A helical minibinder against an RmlC-like cupin

The binder covers a patch of β-strands on an RmlC-like cupin from the Colletotrichum acutatum species complex. The patch presents several aromatic side chains and accessible backbone groups, and it is flanked by a short helix and a loop bearing histidines and an arginine. All structures and binding outcomes described here come from prediction, and none from experiment.

Target sequence: MPSKPNSQRDSESEVRSWGFPHVFTWTDGPNAHYSPHSHRGLTTHLILRGNLTITYPKDKNPDKVTYGVGDRIDVDAGRVHEVWIGDEGCTYVIGE

Starting binder, 85 residues: SYYQYLYNEIEKIAPPELRSIVRRYKRRSAELERAASGLISDEELNARLQAIFEEFRRAMEARIARMPPKRAAEAREILAPFLDP

Modelled complex:
């Protein structure tokens, strides 16, 4: 079977099949950082390459969690999150 | 494409001072998509579209920085959901 990293189209189709009408692929370079922010709706993230670490600073217990290839991360509407991209960068499909 | 959808959503809520920037980058993005689609891989096209969006984000921030402080803060708050992944 072809390698998963070579099929952006297949991964976007999979995320679309989960019920997200708007789907796109995003790549961050090494060690990118996103300050705390939120989105109006539920968002999903399917990791295709690299890793990222996320925390929810307004949650009761805001532990950092690192996710890698194949992981799905859903962020609820309005949930404030902060993100650090790994030292190899990270490519992920976003659904919203 | 998703980027056209995204520029459209941003344009709907953008303060007037920023709308010409939104329209300019929406056009550049559409022109790239039209010119390159079918000629390069999905991954290459996506990377170039993302680069335009990142340039757009920087242009928006640069313009916001020239607004009066209270106005700038309002603009940042309104746009934050759309400018970070």
């Amino acid at each position: 079977m072809p390698s998963k990293p070579n099929s952006q189209r297949d991964s976007e189709s999979e995320v679309r099949s989960w019920g997200f009408p708007h789907v796109f692929t995003w790549t961050d370079g090494p060690n990118a950082h996103y300050s705390p922010h939120s989105h109006r709706g539920l968002t999903t993230h399917l990791i295709l390459r690299g890793n990222l670490t996320i925390t929810y600073p307004k949650d009761k217990n805001p532990d950092k969690v690192t996710y890698g290839v194949g992981d799905r991360i859903d962020v609820d509407a309005g949930r404030v999150h902060e993100v650090w991209i790994g030292d190899e960068g990270c490519t992920y499909v976003i659904g919203e | 494409s998703y980027y056209q959808y995204l520029y459209n959503e941003i344009e709907k809520i953008a303060p007037p001072e920023l709308r010409s920037i939104v329209r300019r980058y929406k056009r550049r993005s559409a022109e790239l998509e039209r010119a390159a689609s079918g000629l390069i891989s999905d991954e290459e096209l996506n990377a170039r579209l993302q680069a335009i969006f990142e340039e757009f984000r920087r242009a928006m921030e640069a313009r916001i920085a020239r607004m009066p402080p209270k106005r700038a803060a309002e603009a940042r708050e309104i746009l934050a959901p759309f400018l970070d992944p």

At the start, the binder's first helix lies against target His22, Phe24, Trp26 and Glu96. Its third helix runs from target Gln8 and Arg9 along the strand that carries Trp26, while its fourth helix and tail reach target Tyr34, His37, His39 and Arg40. Each step mutates the running best, initially this design, and is compared with it.

The first step, D42Q + Q50W, ranks far lower. In the third helix, binder Asp42 forms a salt bridge with target Arg9, and binder Gln50 rests on target Trp26 while hydrogen-bonding to the Thr27 backbone. The mutations remove the charge from one site and put a bulky ring at the other. No reliable binding arrangement emerges, and either change could be responsible.

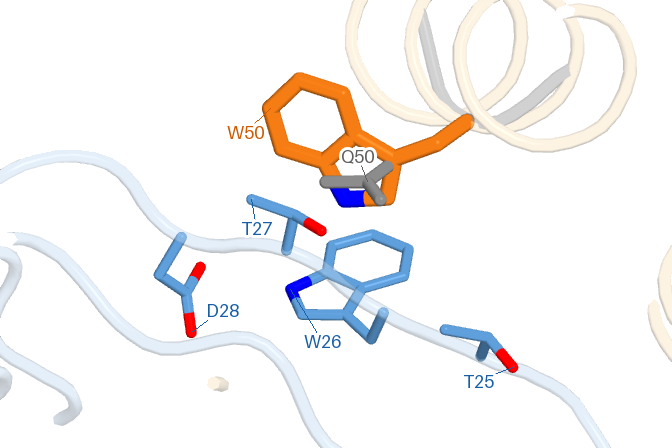
Q50W laid onto the earlier pose, with the old side chain gray, the new one orange and target Thr25 to Asp28 blue. Each close-up shows one of several predicted models, with close polar atoms joined by dashes; a bond that most other predictions lack is treated as absent in the text.

Y2F + D42R gives a large predicted loss. Binder Tyr2 lies against target His22, Phe24 and Glu96 and hydrogen-bonds to the last of these. Phenylalanine lacks the hydroxyl for that bond, and arginine at binder position 42 would face the like charge of target Arg9. Both explanations are plausible, but the variant cannot be placed with confidence.

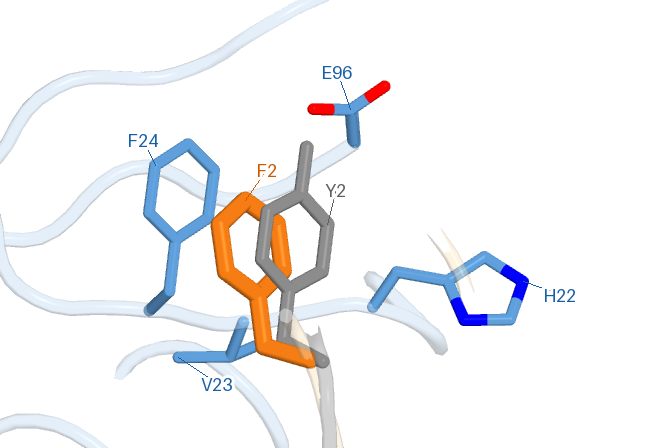
Y2F laid onto the earlier pose, near target His22, Phe24 and Glu96.

N46T + P85L is predicted to destabilize the complex greatly. Binder Asn46 touches target Gln8 and hydrogen-bonds to the Thr25 backbone, which a shorter, branched threonine may not reach. The binder's terminal Pro85 sits against target Trp26 and Tyr34, its backbone bonded to His37 and His39. Leucine gives up the ring that may shape this fit, though the variant's position is too uncertain to tell.

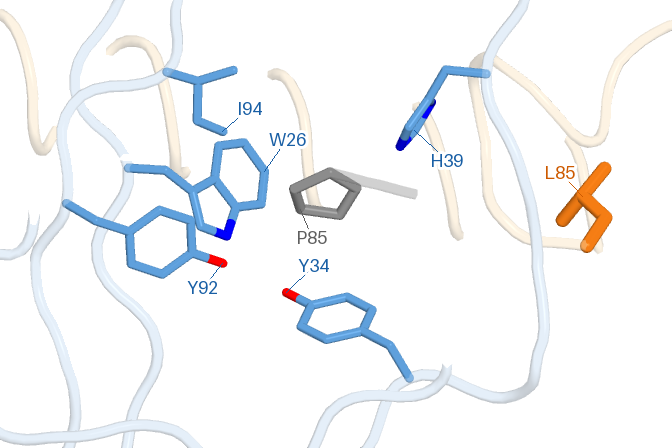
P85L overlaid on the earlier pose, among target Trp26, Tyr34, His39 and Tyr92.

Q50F + P85D also ranks far lower, with no convincing docked structure. Phenylalanine at binder position 50 has no side-chain group to bond with target Thr27, and aspartate at binder position 85 would bring extra charge into aromatic surroundings. The starting design remains the running best.

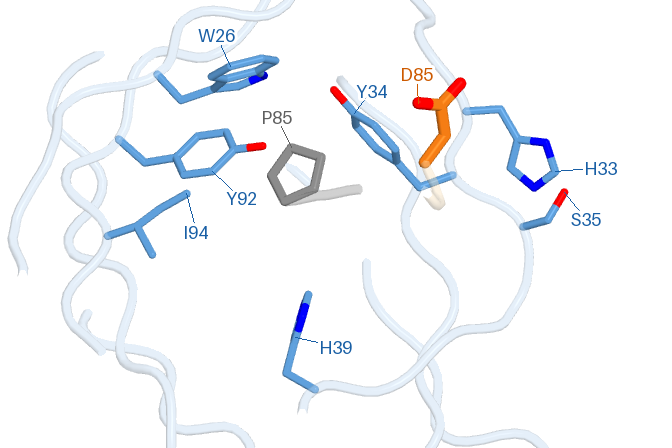
P85D overlaid on the earlier pose, near target Trp26, Tyr34, His39 and Tyr92.

A80Q + D84T brings a predicted gain, and both mutations are carried forward. Binder Ala80 has no lasting contact, whereas Gln80 grazes target His37 and Ser38. Binder Thr84 meets target Tyr34 and His37 just as aspartate does, but without a charge. Elsewhere, binder Glu54 no longer lies close to the like-charged target Asp28. Any of these differences may contribute.

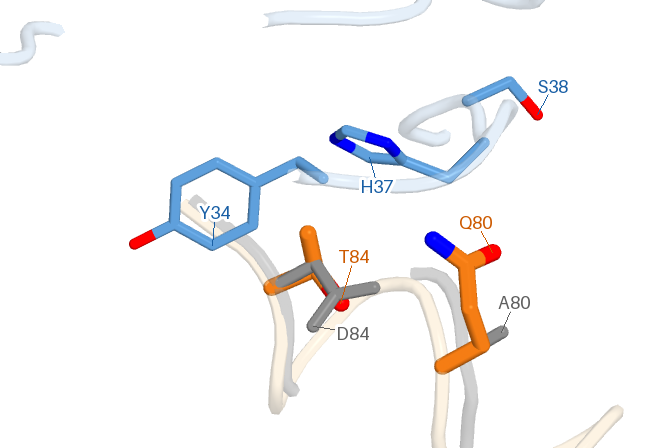
A80Q + D84T beside target Tyr34, His37 and Ser38.

E9W ranks lower and is set aside. Neither glutamate nor tryptophan at this position in the binder's first helix makes a consistent contact with the target, so the contacts do not explain the loss.

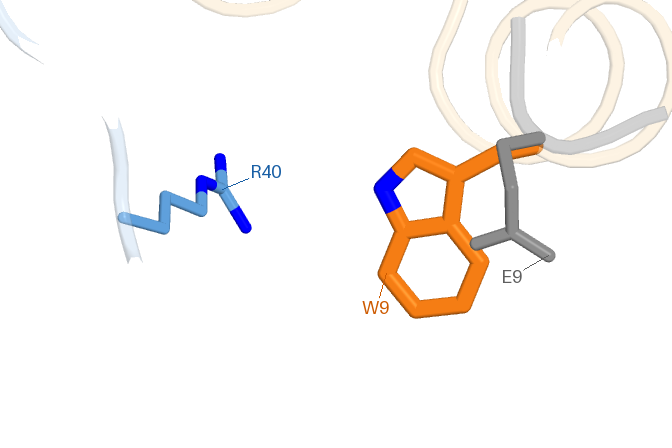
E9W shown with target Arg40.

Y5F + F53Y is predicted to destabilize the complex. Binder residue 5 still lies against target His22, and binder residue 53 against target Trp26. One ring loses a hydroxyl and the other gains one, so the cost may lie in where polarity is placed, although the unchanged contacts cannot settle this.

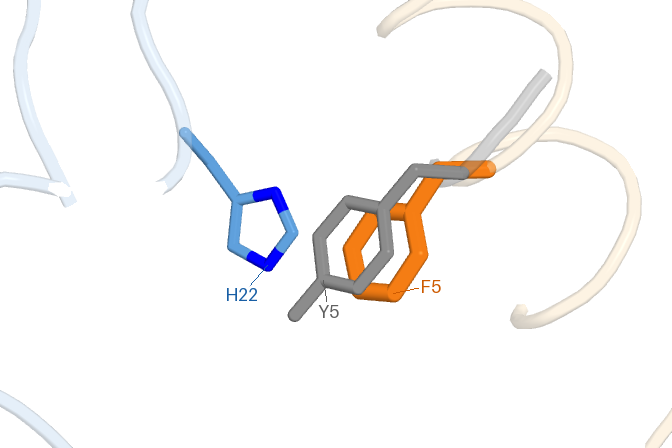
Y5F next to target His22.

With Y5Q + D42E, the predicted loss is large, and the binder finds no well-defined position. Glutamine removes the binder ring that covers target His22. Glutamate keeps the charge that pairs with target Arg9 but extends it by one carbon. The lost ring is the greater chemical change, though this step does not separate the two.

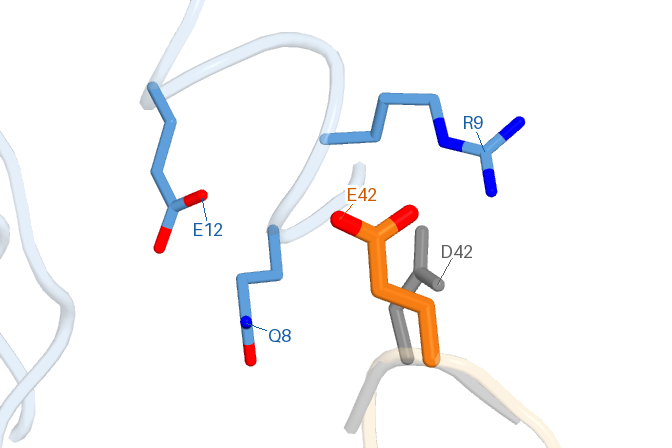
D42E laid onto the earlier pose, near target Gln8, Arg9 and Glu12.

P81Q + T84L ranks about the same and is not kept. Binder Gln81 retains proline's backbone hydrogen bond to target His39 and adds contact with Arg40, while binder Leu84 takes over threonine's contacts with target Tyr34 and His37. A bond made through the backbone can survive a change of side chain, which may account for the tolerance at position 81.

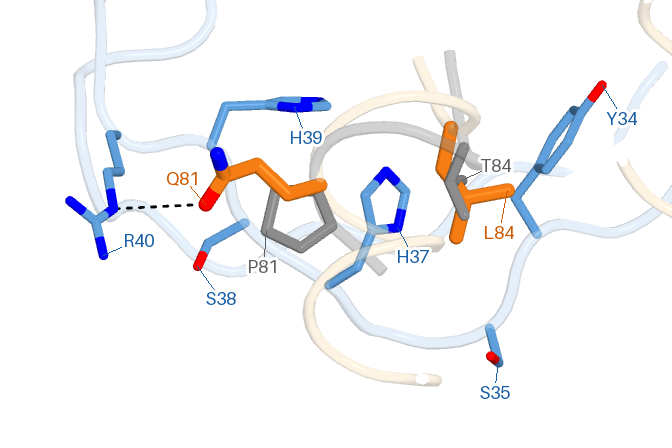
P81Q + T84L with target Tyr34, His37, His39 and Arg40.

E43T + Q80H yields a predicted loss. Binder Glu43 leans on target Gln8 and hydrogen-bonds to its backbone, whereas the shorter threonine hardly reaches that residue. Binder His80 makes fuller contact with target His37 than glutamine does. The lost bond may outweigh this contact, or histidine may itself suit the site less well.

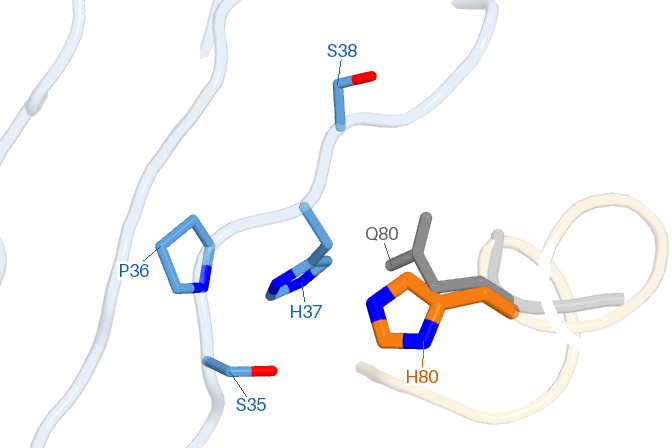
Q80H beside target Ser35, Pro36, His37 and Ser38.

Q50Y, made alone, ranks far lower and leaves the binding geometry unresolved. It isolates a position previously changed only in pairs, and tryptophan, phenylalanine and tyrosine there have now all accompanied large losses. The likely reason is that the slender binder Gln50 can both lie on target Trp26 and bond to the Thr27 backbone, a fit that a broad ring cannot reproduce.

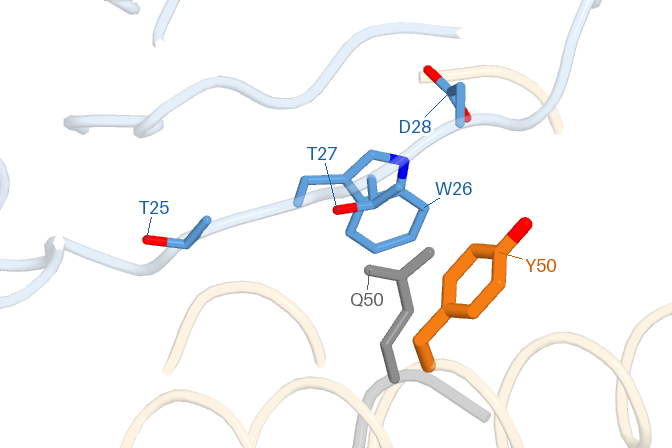
Q50Y with target Thr25, Trp26, Thr27 and Asp28.

Y2I + T84P is predicted to stabilize the complex greatly and becomes the running best. Binder Ile2 gives up tyrosine's hydrogen bond to target Glu96, keeps His22 and Phe24, and adds Val23. Binder residue 84, now proline, leaves target Tyr34 and His37 for Phe24. Two nonpolar side chains thus converge on one target ring, and proline may also stiffen the tail. The credit belongs to the pair, but the bond to Glu96 is evidently dispensable here.

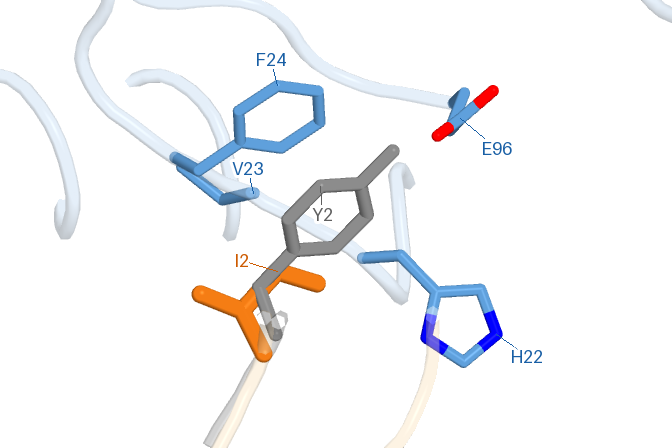
Y2I near target His22, Val23, Phe24 and Glu96.

Q80A + F82K produces a large predicted loss. In the running best, binder Gln80 now rests on target His37 and hydrogen-bonds to the Ser38 backbone, while alanine only brushes Ser38. Binder Phe82 lies against target Arg40, which lysine scarcely meets. An aromatic face suits arginine better than another positive charge does, so both mutations probably loosen the modelled hold on this loop.

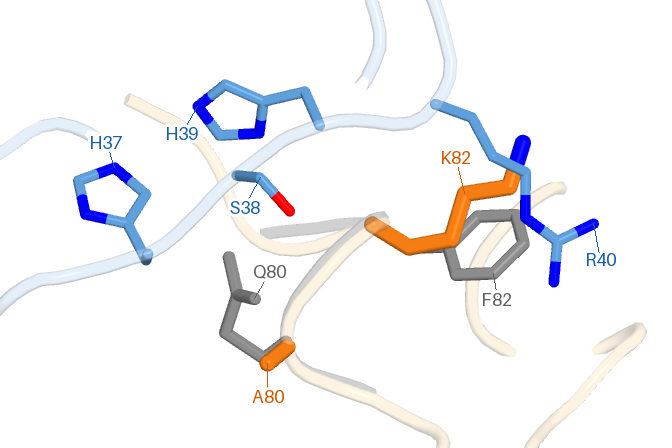
Q80A + F82K along the target loop from His37 to Arg40.

N46V + F53Y ranks far lower, without a dependable model of the complex. Valine cannot replace the side-chain hydrogen bond from binder Asn46 to the target Thr25 backbone, and tyrosine adds a hydroxyl to the binder ring facing target Trp26. Both positions figure in earlier losses, but neither has been changed alone.

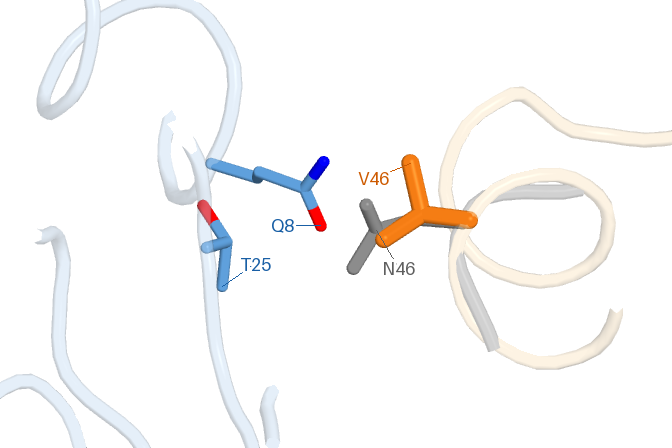
N46V overlaid on the earlier pose, beside target Gln8 and Thr25.

Y5R + D42E leaves the ranking essentially unchanged and is not adopted. Binder Arg5 touches and hydrogen-bonds to target His22, as Tyr5 does at this stage, and adds a salt bridge to target Glu96. Binder Glu42 preserves the bridge to target Arg9. Glutamate can therefore be accommodated, which casts suspicion on Y5Q in the earlier pairing, although the surrounding design has since changed.

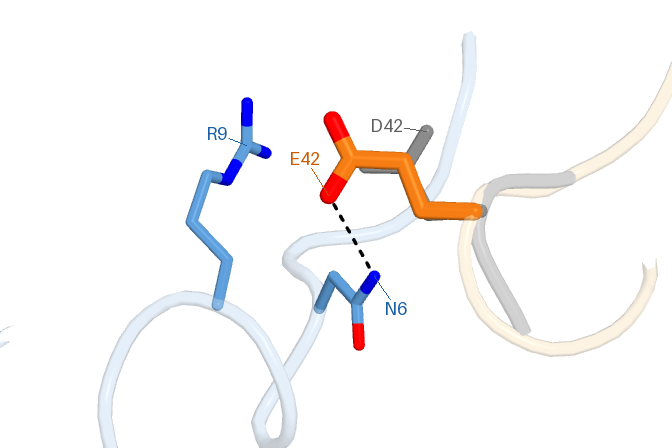
D42E with target Asn6 and Arg9.

R57K ranks higher and is carried forward. Binder Arg57, in the third helix, has no persistent target contact, and lysine only skims target Trp26. The predicted gain belongs to this single mutation, but so faint a contact does little to explain it.

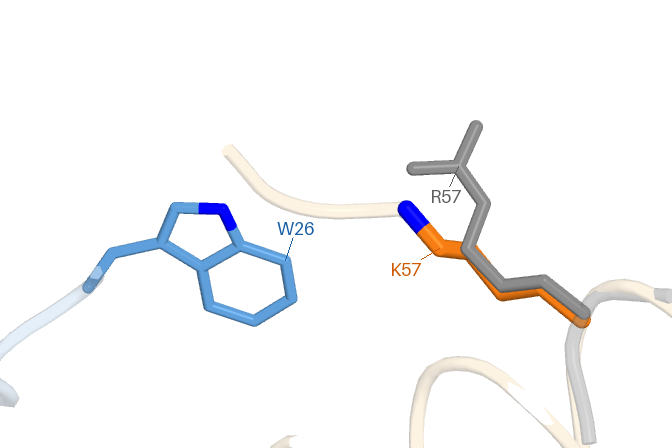
R57K near target Trp26.

Y5W + L6F makes no clear predicted difference, so the running best stands. Binder Trp5 covers target His22 as tyrosine does, and binder Phe6 keeps leucine's contact with target Phe24 while also reaching Glu96. This edge of the interface seems to have room for larger rings without rewarding them.

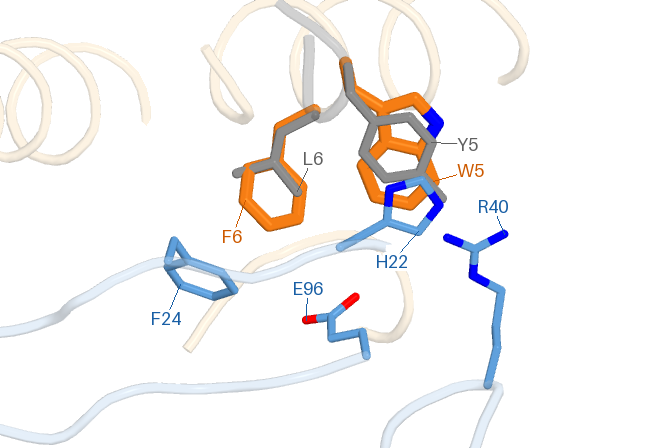
Y5W + L6F with target His22, Phe24, Arg40 and Glu96.

The best design overall carries Y2I + R57K + A80Q + D84P relative to the start. It ranks far higher than the starting binder, and its interface is predicted with confidence.

Final sequence: SIYQYLYNEIEKIAPPELRSIVRRYKRRSAELERAASGLISDEELNARLQAIFEEFKRAMEARIARMPPKRAAEAREILQPFLPP

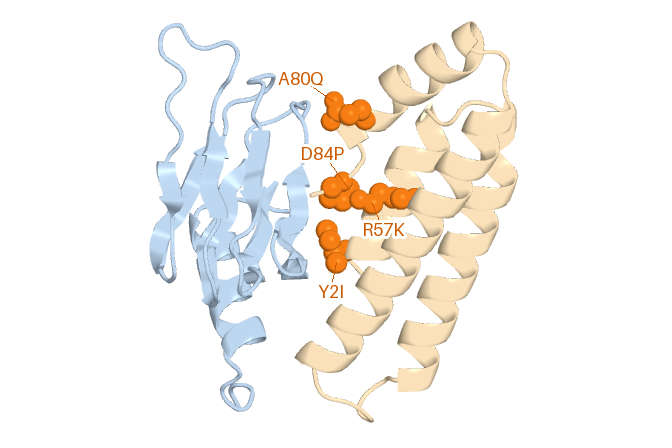
The final complex, with the target pale blue, the binder pale orange and side chains that differ from the start as orange spheres.

The predictions favor a binder that combines hydrogen bonds to the target's backbone with nonpolar cover for its aromatic rings. In the third helix, this means amides at binder positions 46 and 50 for target Thr25 and Thr27, phenylalanine at 53 against target Trp26, and an acid at 42 opposite target Arg9. Lysine is preferred to arginine at 57, for unclear reasons. Binder Glu54 again lies near target Asp28 in the final model, so that pairing of like charges appears tolerable.

Around target Phe24, the favored arrangement is a nonpolar cluster of binder Ile2, Leu6 and Pro84, with tyrosine, tryptophan or arginine at binder position 5 meeting target His22. Toward the target loop, binder Gln80 bonds to the Ser38 backbone, binder Phe82 offers a ring to Arg40, and binder Pro85 nests among target Trp26, Tyr34 and Tyr92.

The clearest thing to avoid is an aromatic residue at binder position 50, and tryptophan at 9 is also disfavored. Paired mutations argue, less directly, against losing the acid at 42, the amide at 46 or the proline at 85, and against glutamine at 5, tyrosine at 53 or lysine at 82. Added contacts do not always raise the ranking, and the predictions favor keeping the central backbone hydrogen bonds while refining the fit around them.